Interviewer: The target, a CDI immunity protein domain-containing protein from Stenotrophomonas, or possibly one domain of it, reads: MSDQLFGSWMDKRDSNWVVFAYFDWIYSSGMFIQMLECLSKRWGFGTDDVDCRFPDNNSFDVDDHFSGVEFSYGLMYDPDVVIVSDEEFGRYLDMACFKYIERTPGSAEYVRSMLSRNEPGNG

The starting binder, a nanobody numbered sequentially along its chain, reads: EVQLQASGGGLVQAGGSLRLSCAASGRTSSSRVMAWFRQAPGKEREFVTAILWSVGLTSYTDSVKGRFTISRDNAKNTVYLEMNSLKPEDTAVYYCATTSFRSGSSYLSDSGYDYWGQGTQVTVSS

Modelled complex:
């Protein structure tokens, strides 16, 4: 519980539980800032167990041709996957950063500067 | 601009309860976080609680956890602070504030907020 940003707050009936599980895993692994630096540039970030990736419609790999932002959990065996809209992604990132700042107040200015780069509608 | 109107303060005995309201008006579309701060005589203004408006995610300072509850009413653009088990050390002027969240200082610091209400006095007698 103390190693999770969302933990018990998360509604287990939420169809986007994969997104919260991704952020909880990244946070508990000590990689929140590295993840934020990547996601703020729309660069993917993941581990052996979880992943977040963005579309690349210029890629030869057709699996990169999608709309939104993809989150995956349980990468080793039959992962759970969700794709959320860019607007939903922005809201989930706000939620994760809101909780992270609560836990790590000294990071607040840096975290908010990363969020300002990832403003929805500015591309 | 955003205008904030705080109300609901008063005098109450220790152990009692009060409910504060903060109604927002004006251009509220960028107000992602709404918060309560308080300032006791001779002290600096301190964070009490905040709510991330779009989803209802909350944060509380340790001294009020379990006793205070922040909530929202989207239809009225209003946040509430339900204060229970009040103590004399809760005596302060309570201010509501809002920020876009995506710029400036921490939402845990008063320097992180763009717009402020006038405050409402809460006095808890022993």
């Amino acid at each position: 519980m103390s190693d999770q940003l969302f933990g018990s707050w998360m509604d287990k009936r939420d169809s986007n539980w994969v997104v919260f599980a991704y952020f909880d895993w990244i946070y508990s692994s000590g990689m929140f800032i590295q993840m934020l630096e990547c996601l703020s540039k729309r660069w993917g970030f993941g581990t052996d167990d979880v992943d977040c990736r963005f579309p690349d419609n210029n890629s030869f790999d057709v699996d990169d041709h999608f709309s939104g932002v993809e989150f995956s959990y349980g990468l080793m065996y039959d992962p759970d996957v969700v794709i959320v809209s860019d607007e939903e992604f922005g809201r989930y990132l706000d939620m994760a950063c809101f909780k992270y700042i609560e836990r790590t107040p000294g990071s607040a200015e840096y975290v908010r500067s990363m969020l300002s780069r990832n403003e929805p509608g500015n591309g | 601009e955003v205008q904030l109107q705080a109300s609901g303060g008063g005098l109450v005995q220790a152990g009692g309860s009060l409910r504060l309201s903060c109604a927002a008006s004006g251009r509220t579309s960028s107000s992602r976080v709404m918060a309560w701060f308080r300032q006791a005589p001779g002290k600096e203004r301190e964070f009490v609680t905040a709510i991330l408006w779009s989803v209802g995610l909350t944060s509380y300072t340790d001294s009020v956890k379990g006793r205070f509850t922040i909530s929202r009413d989207n239809a009225k653009n209003t946040v509430y602070l339900e204060m229970n088990s009040l103590k004399p050390e809760d005596t302060a002027v309570y201010y509501c504030a809002t920020t876009s969240f995506r710029s400036g200082s921490s939402y845990l610091s008063d320097s992180g907020y763009d717009y402020w209400g006038q405050g409402t006095q809460v006095t808890v007698s022993s």

What is the site like?

Designer: It is mostly helical. The target's Met95, Phe98, Ile101 and Leu115 form a hydrophobic surface, bordered by charged residues such as Asp94, Glu102 and Arg112. All the structures and outcomes here are computed, not measured. Each design is compared with the parent, the best so far.

Interviewer: What does phenylalanine 101 to proline do, in the binder's CDR3?

Designer: It is predicted to impair binding severely. The phenylalanine lies against the target's Asp94, Cys97, Phe98, Ile101 and Leu115, and its backbone hydrogen-bonds to Arg112. Proline gives no reliable pose, probably because it covers less surface and constrains the loop.

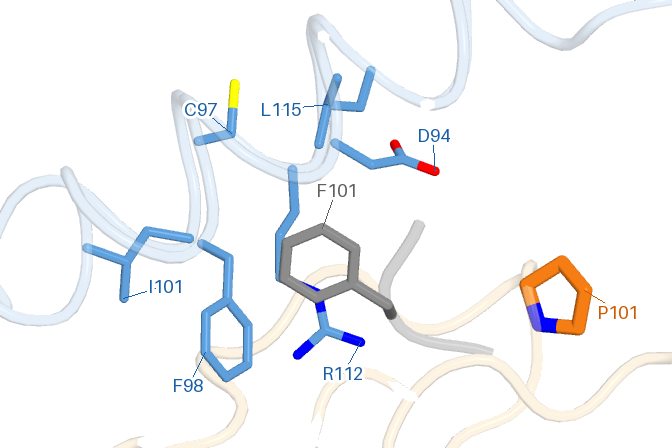
Phenylalanine 101 to proline, overlaid on the parent's pose near target Phe98 and Leu115, with the old side chain gray, the new orange and target residues blue. Only one of the repeated predictions is pictured each time, with dashes for its possible hydrogen bonds; the description keeps to bonds found in a majority of the models.

Interviewer: And phenylalanine 101 to tyrosine, arginine 102 to methionine and glycine 104 to tyrosine together?

Designer: That design comes out far behind in the prediction, with no trustworthy placement. The binder's Arg102 forms salt bridges with the target's Asp94 and Glu119, which methionine cannot do. Either tyrosine might also crowd the interface, so the blame cannot be assigned.

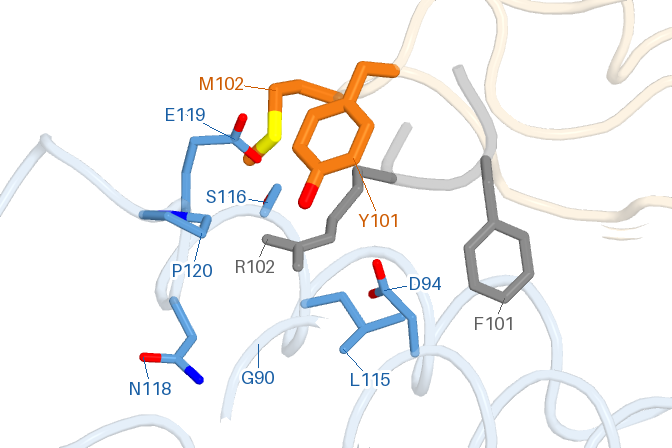
Phenylalanine 101 to tyrosine and arginine 102 to methionine, overlaid on the parent's pose near target Asp94 and Glu119.

Interviewer: What about tyrosine 107 to phenylalanine, also in CDR3?

Designer: It is predicted to diminish binding. The ring still rests on the target's Phe98 and Ile101, but the hydrogen bond to Phe98's backbone disappears, and the binder's Leu108 slips off Ile101. The hydroxyl seems to help position this stretch.

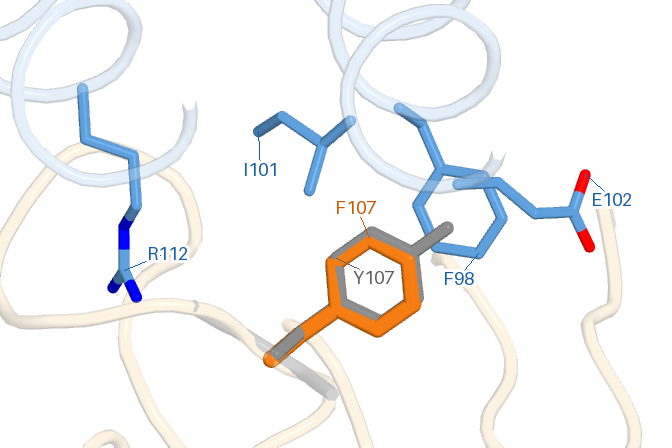
Tyrosine 107 to phenylalanine, beside target Phe98 and Ile101.

Interviewer: Arginine 102 to asparagine?

Designer: Predicted binding diminishes sharply, and the pose becomes uncertain. Besides its salt bridges, the arginine hydrogen-bonds to the backbone of the target's Gly90 and touches Leu115. Asparagine presumably lacks the reach and charge to replace it.

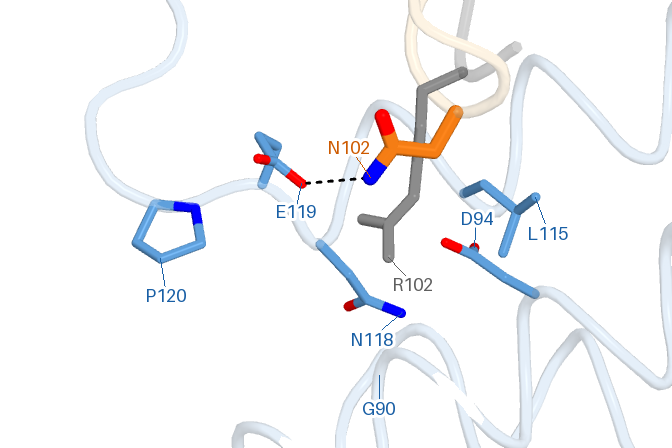
Arginine 102 to asparagine, near target Gly90, Asp94 and Glu119.

Interviewer: How does tyrosine 107 to aspartate fare?

Designer: It falls far behind in the prediction, without a dependable pose. The ring is gone, and a short acid probably suits the target's hydrophobic Phe98 and Ile101 poorly.

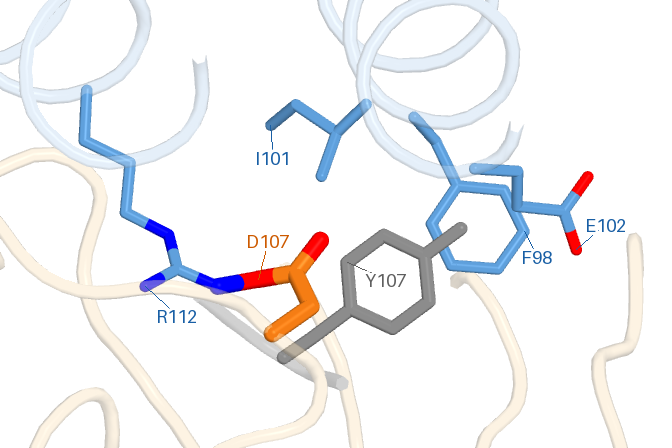
Tyrosine 107 to aspartate, near target Phe98 and Ile101.

Interviewer: Take arginine 32 to tyrosine in CDR1, serine 54 to glutamate in CDR2, and tyrosine 107 to leucine.

Designer: Together they are predicted to impair binding. Glu54 gains a salt bridge to the target's Arg91, but position 32 loses its own to Asp94. Leu107 touches the target's Arg112 instead of Phe98 and Ile101, which also lose the binder's Val33 and Leu108, respectively. The new charge pair apparently cannot offset the losses.

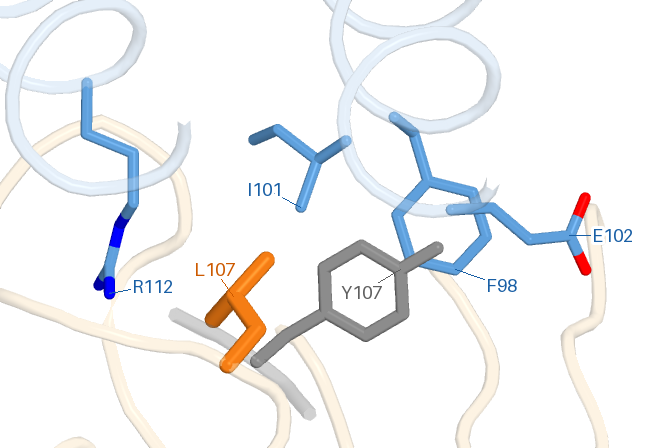
Tyrosine 107 to leucine, with target Phe98, Ile101 and Arg112.

Interviewer: What happens with serine 59 to tyrosine, in CDR2?

Designer: The design lands well behind in the prediction and cannot be placed confidently. The serine fits against the target's Phe98 and hydrogen-bonds to Glu102, and there may be no room for a ring.

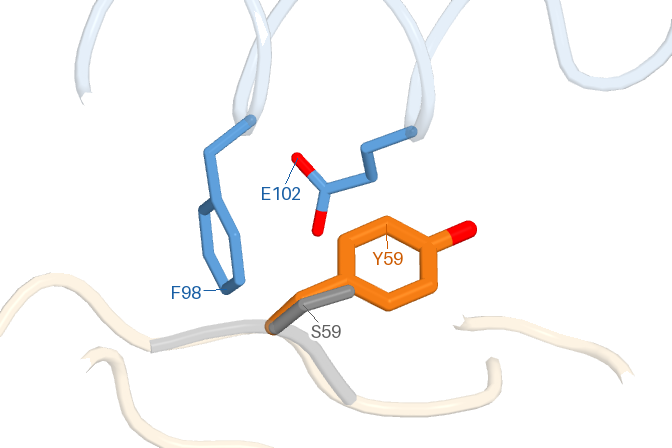
Serine 59 to tyrosine, overlaid on the parent's pose beside target Phe98 and Glu102.

Interviewer: And serine 59 to histidine, arginine 102 to methionine and serine 103 to glutamate?

Designer: They are predicted to diminish binding greatly. With no settled pose, I can only suggest causes: a ring at 59, the missing charge at 102, or disturbance of Ser103's backbone hydrogen bond to the target's Arg112.

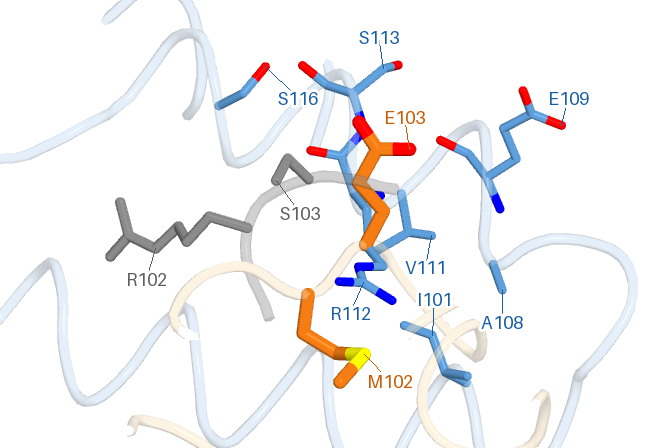
Arginine 102 to methionine and serine 103 to glutamate, overlaid on the parent's pose near target Arg112 and Ser116.

Interviewer: Threonine 99 to isoleucine, in CDR3?

Designer: This is predicted to improve binding, and the design becomes the parent. The threonine only grazes the target's Arg112, and isoleucine makes no consistent target contact. The binder's Arg102 gains packing against Asp94, so the effect may come through loop shape, but the contacts leave it largely unexplained.

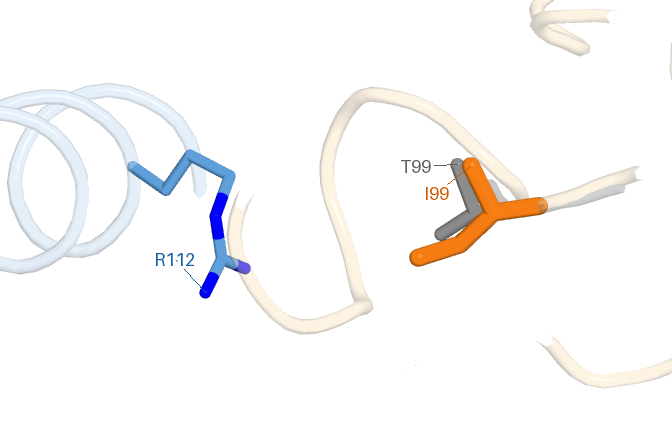
Threonine 99 to isoleucine, with target Arg112.

Interviewer: What of arginine 32 to tyrosine, valine 33 to isoleucine and leucine 52 to methionine, across CDR1 and CDR2?

Designer: The design comes out ahead in the prediction, and all three carry forward. In this parent Arg32 already has no stable target contact, and tyrosine adds none. Ile33 stays on the target's Phe98, while Met52 keeps Met95 and Phe98 and adds Asp94. The binder's Ala50 now reaches Phe98 and its Leu57 reaches Phe6, although Arg102 loses its bond to Gly90. Fuller packing is plausible, but no single substitution can take the credit.

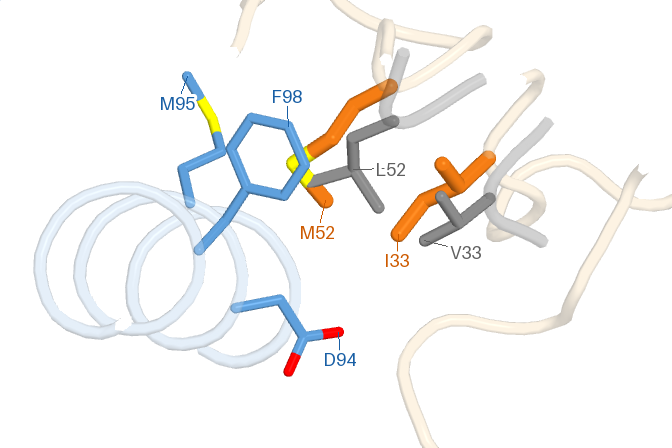
Leucine 52 to methionine and valine 33 to isoleucine, with target Asp94, Met95 and Phe98.

Interviewer: Arginine 102 to isoleucine, serine 103 to tyrosine and tyrosine 107 to valine?

Designer: That combination is predicted to impair binding heavily, leaving no credible pose. It removes the charge that pairs with the target's Asp94 and the ring that covers Phe98, while adding bulk near Arg112. Any of these could contribute.

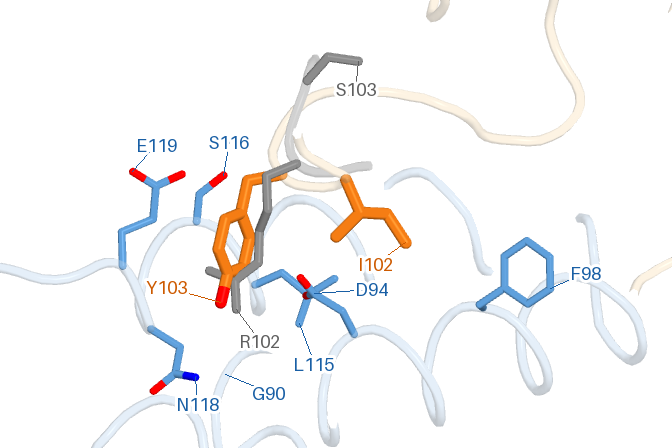
Arginine 102 to isoleucine and serine 103 to tyrosine, near target Asp94 and Leu115.

Interviewer: How about tyrosine 107 to lysine?

Designer: It trails far behind in the prediction, with the pose unresolved. Lysine can donate hydrogen bonds, but it likely cannot replace a flat ring against the target's Phe98 and Ile101.

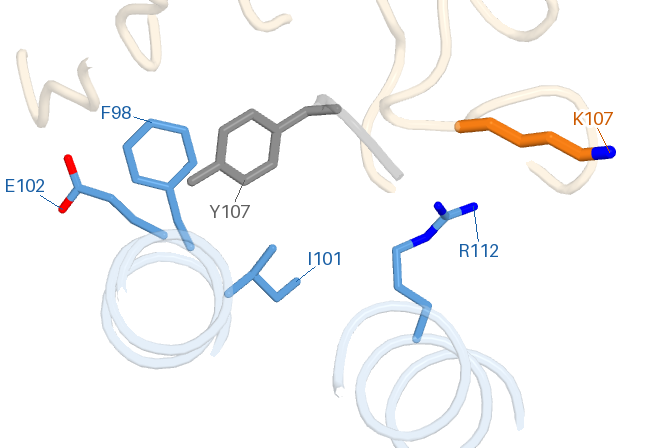
Tyrosine 107 to lysine, overlaid on the parent's pose near target Phe98 and Ile101.

Interviewer: In CDR2, what do alanine 50 to leucine, methionine 52 to isoleucine and threonine 58 to tyrosine do?

Designer: They are predicted to diminish binding steeply, and no clear pose emerges. The binder's Ala50 and Met52 both touch the target's Phe98, and Thr58's backbone hydrogen-bonds to Lys99. Added bulk or branching may spoil that fit, though the effects cannot be separated.

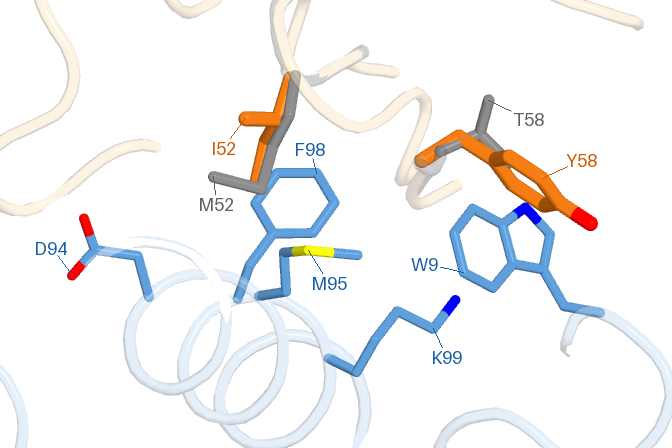
Methionine 52 to isoleucine and threonine 58 to tyrosine, overlaid on the parent's pose near target Phe98 and Lys99.

Interviewer: Phenylalanine 101 to tryptophan?

Designer: It comes out about level in the prediction, so the parent stays. Tryptophan keeps the ring's packing and adds hydrogen bonds to the target's Asp94 and, through the backbone, Arg112. However, the binder's Arg102 loses packing on Asp94 and its hold on Leu115, and its Lys65 approaches the like-charged target Arg103. Gains and losses seem to cancel.

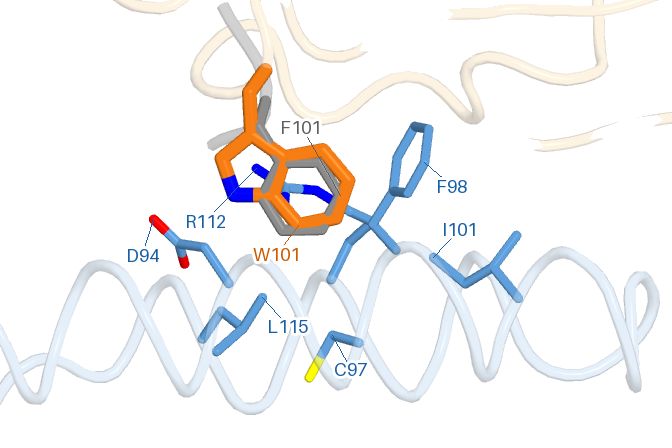
Phenylalanine 101 to tryptophan, with target Asp94, Phe98 and Arg112.

Interviewer: And leucine 57 to arginine, in CDR2?

Designer: It is predicted to impair binding badly, with no convincing placement. The leucine nestles among the target's Phe6, Trp9, Met95, Phe98 and Lys99. A positive charge is probably unwelcome in that largely hydrophobic spot, especially beside a lysine.

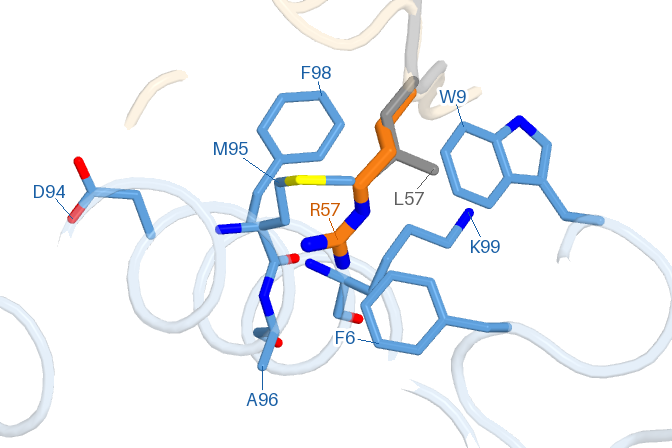
Leucine 57 to arginine, overlaid on the parent's pose near target Trp9, Met95 and Lys99.

Interviewer: What about glycine 104 to isoleucine, in CDR3?

Designer: It is predicted to boost binding and is kept. Glycine offers only a backbone hydrogen bond to the target's Arg112, which isoleucine trades for packing on Asp94, Cys97 and Leu115. The binder's Tyr32 now hydrogen-bonds to Asp94, Arg102 regains Gly90, and framework Lys65 touches Glu102. Meanwhile its Met52 and Phe101 leave Asp94, and Ser59 loses its hydrogen bond to Glu102. The loop appears to resettle, with isoleucine taking over surface that Phe101 covers in the parent.

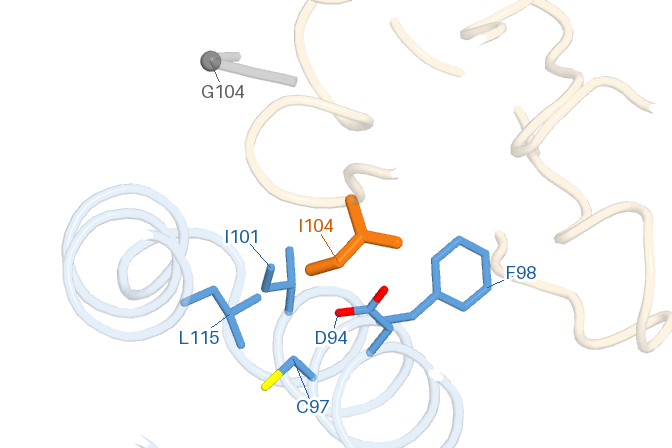
Glycine 104 to isoleucine, with the old binder overlaid on the new pose near target Asp94, Cys97 and Leu115.

Interviewer: Which design is best overall?

Designer: That last one, carrying Tyr32, Ile33, Met52, Ile99 and Ile104. It comes out far ahead of the start in the prediction, with a confidently modelled interface, and reads: EVQLQASGGGLVQAGGSLRLSCAASGRTSSSYIMAWFRQAPGKEREFVTAIMWSVGLTSYTDSVKGRFTISRDNAKNTVYLEMNSLKPEDTAVYYCATISFRSISSYLSDSGYDYWGQGTQVTVSS

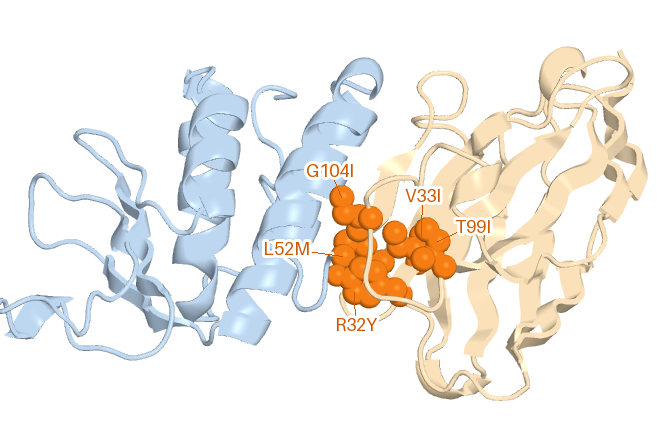
The whole final complex, target pale blue and binder pale orange, with side chains that differ from the start as orange spheres.

Interviewer: So what does this target want from a binder?

Designer: The predictions favor hydrophobic cover around its Met95 and Phe98, from the binder's Ile33, Met52 and Leu57, with small residues at 50 and 59. They favor tyrosine at 107, packing on the target's Phe98 and Ile101 while hydrogen-bonding to its backbone, and arginine at 102 to pair with Asp94.

The target's Cys97 and Leu115 suit a hydrophobic side chain. Phenylalanine or tryptophan at binder position 101 serves earlier on, while in the final model Ile104 fills that role and Phe101 shows no steady contact. Isoleucine is also favored at binder position 99, for unclear reasons.

On the binder, the predictions argue against charge at 57 or 107, a ring at 59, proline at 101, and giving up either Arg102 or the hydroxyl of Tyr107.